The target is a SnoaL-like domain-containing protein.

Target sequence: MDDLTLPAAIAAFITATNAADSDQFVAQFTPDAVLDDWGTTYNGPTEIAKWNQTDNIGKQSHFELEDFTQDNAMTWTVQLNVTGNGFNGTSPFRMTIKDDLLVRVEILPD

Starting binder sequence: SIPLTAEQEKDLDRLFKQIEIYLGFLGEVLREMKDNRGRLSEKEVAKHLDQINGILQRIRSTIENITDVYAEAAAQ

A model of the two together, with the target as the first chain:
Amino acid sequence: MDDLTLPAAIAAFITATNAADSDQFVAQFTPDAVLDDWGTTYNGPTEIAKWNQTDNIGKQSHFELEDFTQDNAMTWTVQLNVTGNGFNGTSPFRMTIKDDLLVRVEILPD
Amino acid sequence: SIPLTAEQEKDLDRLFKQIEIYLGFLGEVLREMKDNRGRLSEKEVAKHLDQINGILQRIRSTIENITDVYAEAAAQ
């Protein structure tokens, strides 16, 4: 039976956030990656690190994986329950993988 | 007045634009509820109210980020 598992970069996105490991978090992105947070885009690792400091690890975000689906060969939608000092709630994260790294992360309104 | 660095100016510009985006989302949800107010099921009402709560949390978090920029500027 085929097993469906999350790509390592998606798993590390979650575990690095939960461990407050900002270096590991940023390392999961390609040099040309884009993070799109409810319509605000962060282009490249430097801007994504800024987002991490202000909105993610800097807000003590903790992710609990609730569900995931694979949308196509490169794209996964991951339902994350977010807790912390910023946003609290469940959000869909649409994540695109290129060469085993994140090339795009979209945090979507529910 | 509180002097701002170029980077702090850029941060505030982004943060205020985020507020505008979230207010737009809030208006859309409220308009849909208003336009359909006699035709919503319990599940649809709960979904809309959950959307509103999420949008409000985003607005609150963004205001906290704005406050942090000004606090940083005042301390430099």

Nothing here is measured in a lab: the structures are computed, and each effect is judged from the predicted interface.

## Mutant 1: I21Y and N65Y

In the starting binder, I21 on helix 1 only grazes target W38, G39 and T40, while N65 on helix 2 hydrogen bonds to target D55 and K59. Changing both to tyrosine is predicted to diminish binding sharply, so the starting design stays.

The mutant cannot be placed reliably on the target. The bulky rings may crowd the interface or disrupt the asparagine's hydrogen bonds, but their effects cannot be separated.

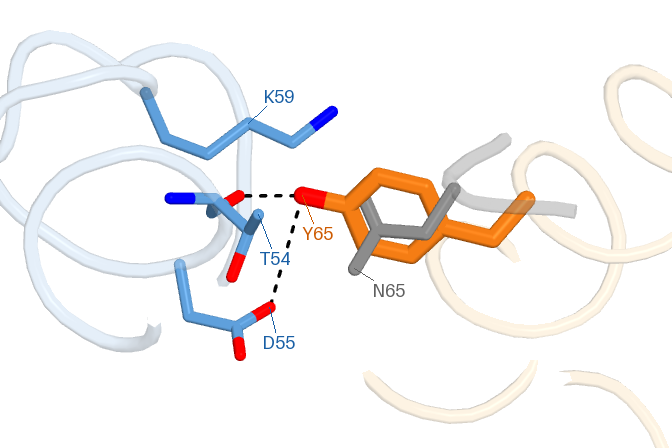
Binder N65Y is shown with the old side chain in gray, the new one in orange, and target T54, D55 and K59 in blue. Only one of the repeated predictions is pictured each time, with dashes for its possible hydrogen bonds; only those that persist from model to model count as bonds in the text.

## Mutant 2: R58Y and S61W

On binder helix 2, R58 forms a salt bridge with target D37 and rests against target W38 and F87, while S61 lightly brushes target K59 and G86. The pair of aromatic substitutions is computed to be highly unfavorable and is dropped.

No dependable binding mode emerges. Tyrosine cannot supply a positive charge to target D37, and tryptophan may be too large for the serine's place.

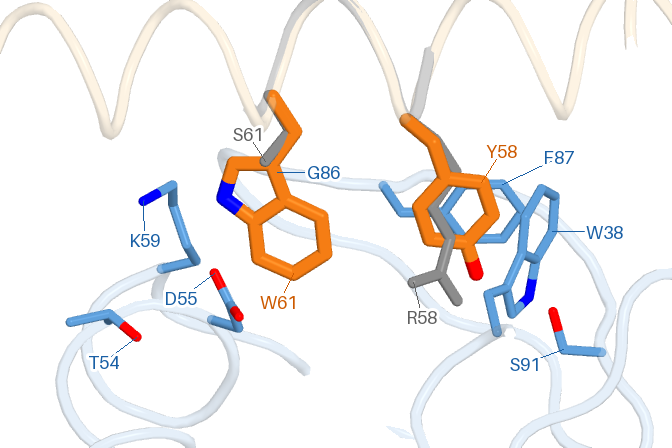
Binder R58Y and S61W are overlaid on the earlier pose, with target residues including W38, K59, G86 and F87.

## Mutant 3: G54K

Binder G54, on helix 2, has no side chain and makes only marginal contact with target W38 and F87. Lysine here is predicted to boost binding, and this mutant becomes the best design so far.

The lysine lies against target F87, hydrogen bonds to the backbone of target T90 and forms a salt bridge with target D110. It probably suits the site because its hydrocarbon stem can cover an aromatic ring while its charged tip reaches polar partners. Elsewhere, binder R14 loses its hydrogen bond to target Y42.

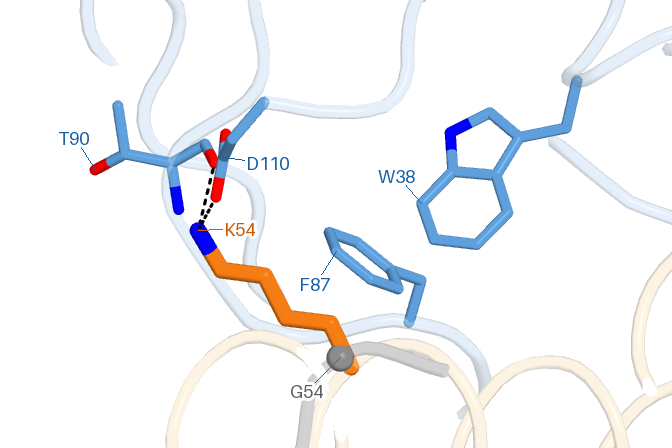
Binder G54K is shown with target W38, F87, T90 and D110.

## Mutant 4: R58H

Binder R58, which pairs with target D37 and leans on target W38 and F87, now changes alone. Histidine is expected to reduce affinity greatly relative to the G54K design, so arginine stays.

The histidine still contacts both rings and hydrogen bonds to target W38, but the salt bridge is gone. A close approach of like charges, binder R14 and target K50, also disappears. Histidine is short and mostly neutral, which suggests that position 58 needs a positive charge within reach of target D37.

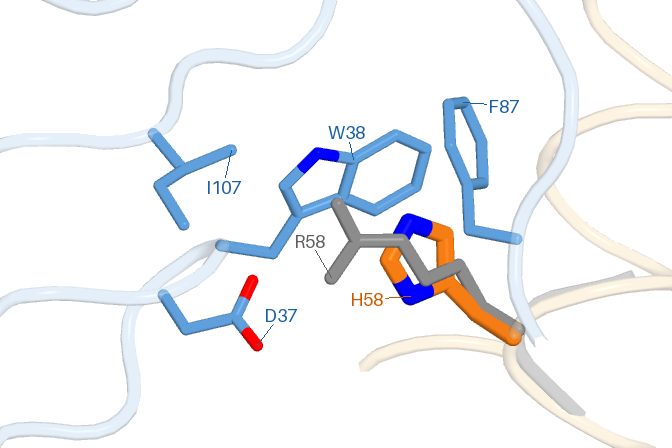
Binder R58H is shown with target D37, W38, F87 and I107.

## Mutant 5: D50Y and R58N

Binder D50, on helix 2, sits near the similarly charged target D110, and binder R58 bridges to target D37 beside the aromatic rings. Together, the substitutions are predicted to weaken binding severely, and neither is kept.

The complex is too uncertain for its contacts to be read. Any relief of repulsion at position 50 may be outweighed by the lost charge at position 58, though the tyrosine could be harmful too.

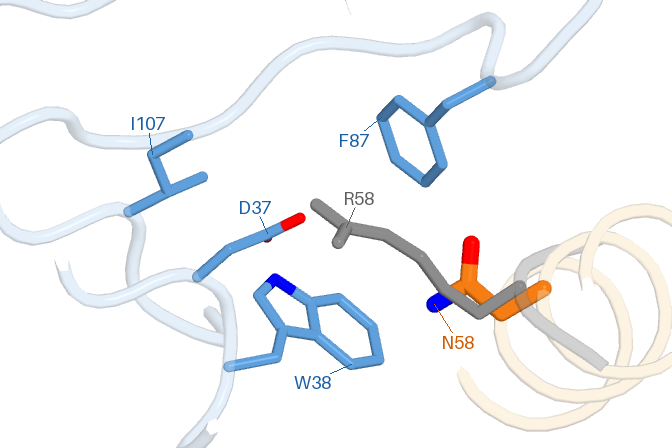
Binder R58N is overlaid on the earlier pose beside target D37, W38, F87 and I107.

## Mutant 6: D11E

On helix 1, binder D11 makes a salt bridge with target K50. Lengthening it to glutamate is computed to be unfavorable, and the best design so far is unchanged.

Binder E11 hardly contacts target K50, and binder R14 no longer sits close to that lysine either. Since the charge is conserved, the likely cause is geometry: the extra methylene may carry the carboxylate out of position.

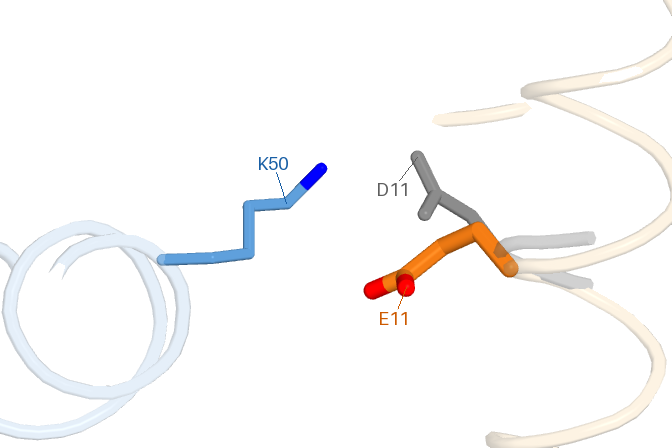
Binder D11E is shown with target K50.

## Mutant 7: Q18I and I55F

Binder Q18, on helix 1, lies against target T40 and hydrogen bonds to it and to target Y42. Binder I55, on helix 2, rests on target W38. Replacing both is expected to reduce affinity substantially, and the mutant is set aside.

Its position on the target is unresolved. Isoleucine cannot make side-chain hydrogen bonds, and phenylalanine may crowd target W38, so either could be responsible.

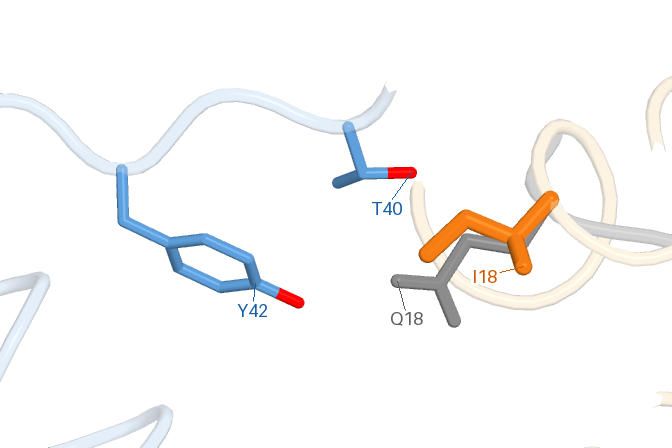
Binder Q18I is overlaid on the earlier pose beside target T40 and Y42.

## Mutant 8: F25M and R58K

Binder F25, on helix 1, contacts target W38 and P109, while binder R58 engages target D37, W38 and F87. This combination is predicted to strengthen binding, and both substitutions join G54K in the best design so far.

Binder K58 preserves the salt bridge and the aromatic contacts, consistent with a need for a long, positive side chain. Binder M25 keeps target W38 but gives up P109. In addition, binder Q51 gains a hydrogen bond to target D110, and binder K54 settles against target W38. A closer fit around that tryptophan may explain the gain, which cannot be assigned to either substitution alone.

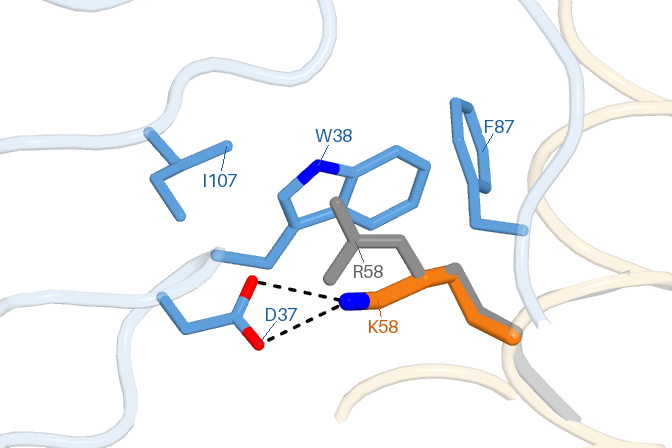
Binder R58K is shown with target D37, W38, F87 and I107.

## Mutant 9: R14V and K54I

Binder R14, on helix 1, lies across target T40 and Y42. Binder K54 covers target W38 and F87 and hydrogen bonds to the backbone of target T90. The branched, nonpolar replacements are predicted to diminish binding markedly and are not carried forward.

Binder I54 contacts target W38, F87 and D110 but lacks the hydrogen bond. Binder V14 scarcely reaches target T40, and binder Q18 loses its packing there. Both new side chains may be too short, and neither offers a polar tip.

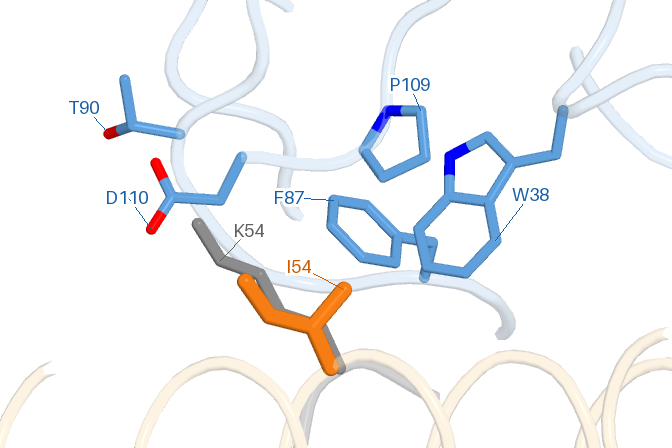
Binder K54I is shown with target W38, F87, T90, P109 and D110.

## Mutant 10: Y22F and N65H

Binder Y22, on helix 1, sits against target W38, and binder N65 hydrogen bonds to target D55 and K59. The double substitution is computed to be strongly unfavorable, so both original residues stay.

Binder F22 maintains the tryptophan contact, while binder H65 bonds to target D55 but not K59. Binder E7 and D11 lose their salt bridges to target K50, and binder Q18 loses its hydrogen bond to target Y42. These distant losses suggest that helix 1 shifts, though this mutant does not reveal which substitution moves it.

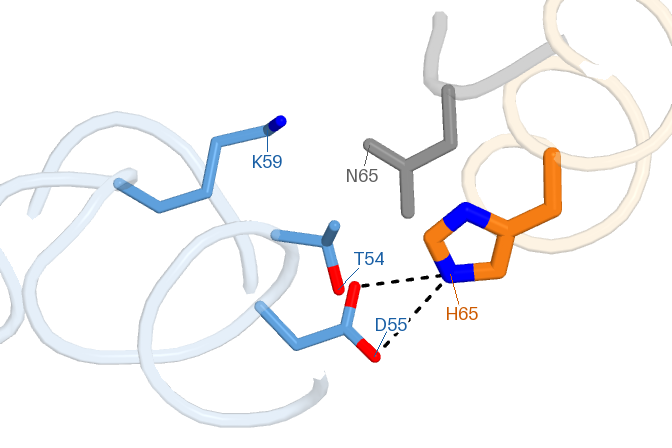
Binder N65H is shown with target T54, D55 and K59.

## Mutant 11: N65H

Binder N65, the partner of target D55 and K59, now becomes histidine with binder Y22 left intact. By itself, N65H is predicted to weaken binding greatly, and it is discarded.

The histidine presses against target T54 and bonds to target D55, again missing K59. Binder E7 loses its salt bridge and binder R14 its packing against target Y42, although binder M25 picks up target P109. The ring probably cannot reproduce the geometry of the small amide. N65H could therefore account for the previous result, leaving the effect of Y22F unknown.

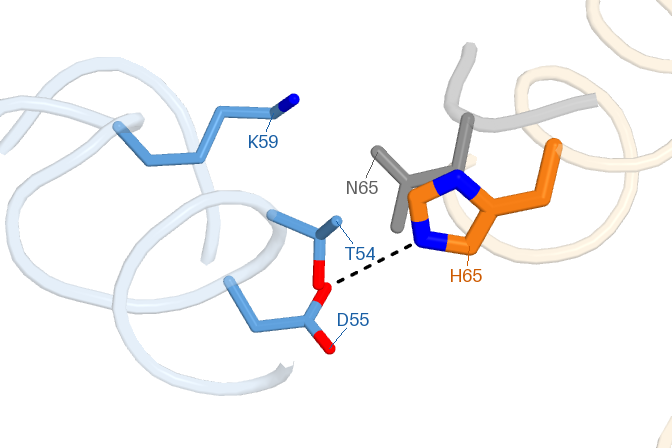
The single binder substitution N65H is shown with target T54, D55 and K59.

## Mutant 12: Q57H and N65Q

Binder Q57, on helix 2, touches target N88 and hydrogen bonds to its backbone, while binder N65 links target D55 and K59. Changing both is expected to reduce affinity by a wide margin, and the best design so far stands.

Binder H57 rests against target F87 and N88 without the backbone bond. Binder Q65, like histidine before it, contacts target T54 and bonds to D55 but not K59. The bond from binder Q51 to target D110 also goes. Added packing seems a poor exchange for these hydrogen bonds, although neither substitution is isolated.

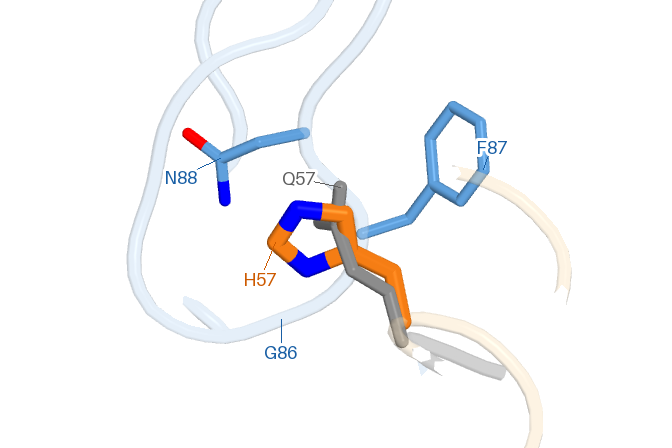
Binder Q57H is shown with target G86, F87 and N88.

## Mutant 13: L15D and Q18K

On binder helix 1, L15 has no persistent contact with the target, and Q18 hydrogen bonds to target T40 and Y42. These substitutions are expected to enhance affinity, and both enter the best design so far.

Binder K18 lies against target T40, keeps the hydrogen bond to target Y42 and adds a salt bridge to target D55. Binder K10 also gains a salt bridge, to target E47. The new charge pairs plausibly drive the improvement. Binder D15 makes no lasting contact, but an indirect contribution cannot be excluded.

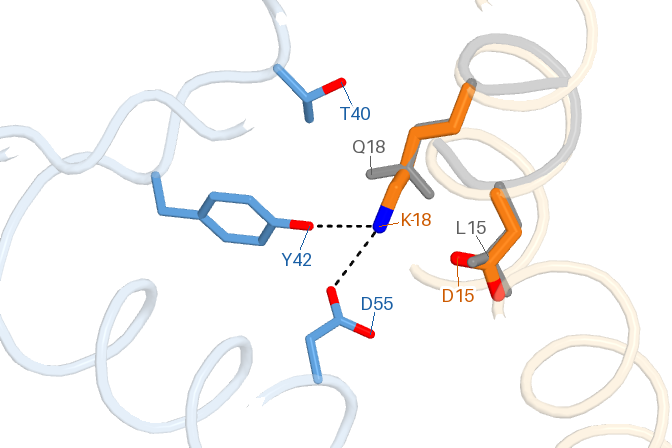
Binder Q18K and L15D are shown with target T40, Y42 and D55.

## Mutant 14: E64Q

Binder E64, on helix 2, only skims target K59 and N85. Neutralizing it to glutamine is predicted to leave binding about the same, so glutamate is retained.

Binder Q64 still just brushes target K59, and the salt bridge between binder K10 and target E47 is lost. Position 64 appears too peripheral for its charge to matter much.

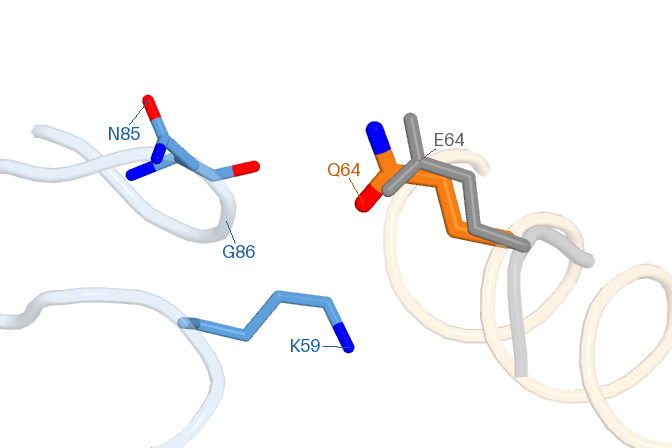
Binder E64Q is shown with target K59, N85 and G86.

## Mutant 15: K10T

Binder K10, on helix 1, forms a salt bridge with target E47. Threonine here is computed to be essentially neutral in effect and is not adopted.

Binder T10 has no stable contact with the target. As in the preceding mutant, the salt bridge seems dispensable, perhaps because water competes well for charges at the edge of an interface.

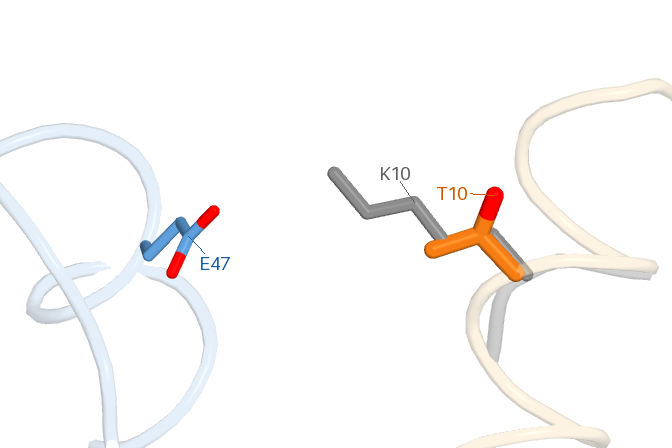
Binder K10T is shown with target E47.

## Mutant 16: R14K and K54E

Binder R14 rests on target T40 and Y42, while binder K54 spans target W38 and F87 to reach the backbone of target T90. This pair of substitutions is predicted to diminish binding drastically and is rejected.

No trustworthy pose is obtained. Glutamate cannot donate a hydrogen bond as lysine does, and it would bring negative charge near target D110. That is a plausible cause, but R14K is not tested separately.

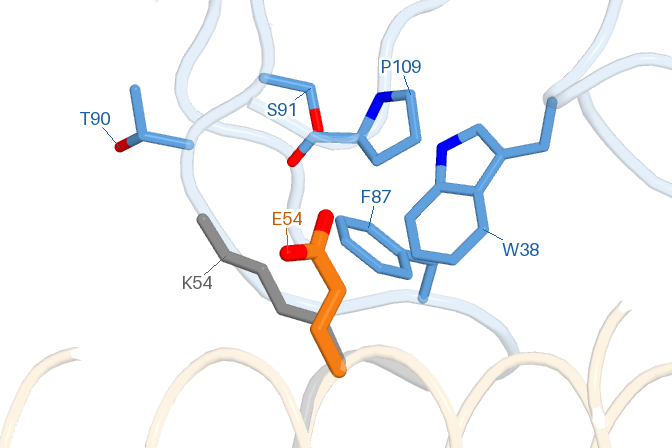
Binder K54E is overlaid on the earlier pose beside target W38, F87, T90, S91 and P109.

## The final design

The overall best is mutant 13, which carries L15D, Q18K, F25M, G54K and R58K. Its interface is modelled with confidence, and it is predicted to bind far more strongly than the starting design.

Final binder sequence: SIPLTAEQEKDLDRDFKKIEIYLGMLGEVLREMKDNRGRLSEKEVAKHLDQINKILQKIRSTIENITDVYAEAAAQ

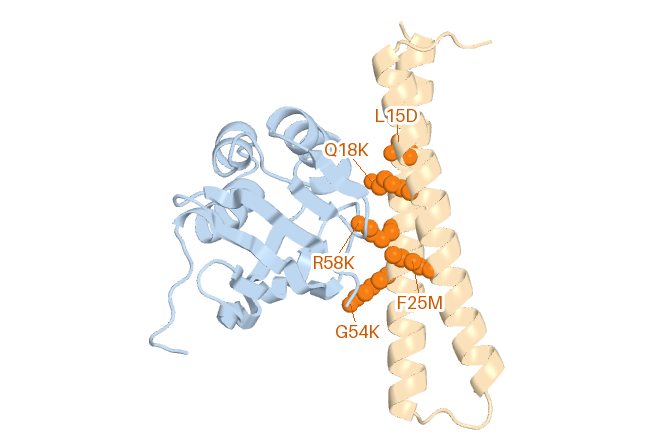
The whole final complex is shown with the target in pale blue, the binder in pale orange and the side chains that differ from the start as orange spheres.

## What this target wants from a binder

The predictions favor a binder that surrounds target W38 and F87 and reaches the polar groups beside them. Binder Y22, M25 and I55 cover the tryptophan, while positions 54 and 58 suit long, positive side chains that lie along both rings. Lysine at 54 reaches the backbone of target T90, and lysine or arginine at 58 pairs with target D37.

Around this core, the favored side chains are polar and of particular lengths. Binder K18 links target Y42 and D55, binder N65 bridges target D55 and K59, and binder E7 and D11 pair with target K50. The final model also has binder R14 against target T40 and Y42, with binder Q51 and Q57 hydrogen bonding to target D110 and the N88 backbone, respectively. Binder positions 10 and 64 tolerate the neutral replacements tried.

The predictions argue against removing the positive charge at binder position 58, enlarging N65 or lengthening D11. They also disfavor nonpolar or acidic residues at 54 and nonpolar ones at 14 and 18, although that evidence comes from double substitutions.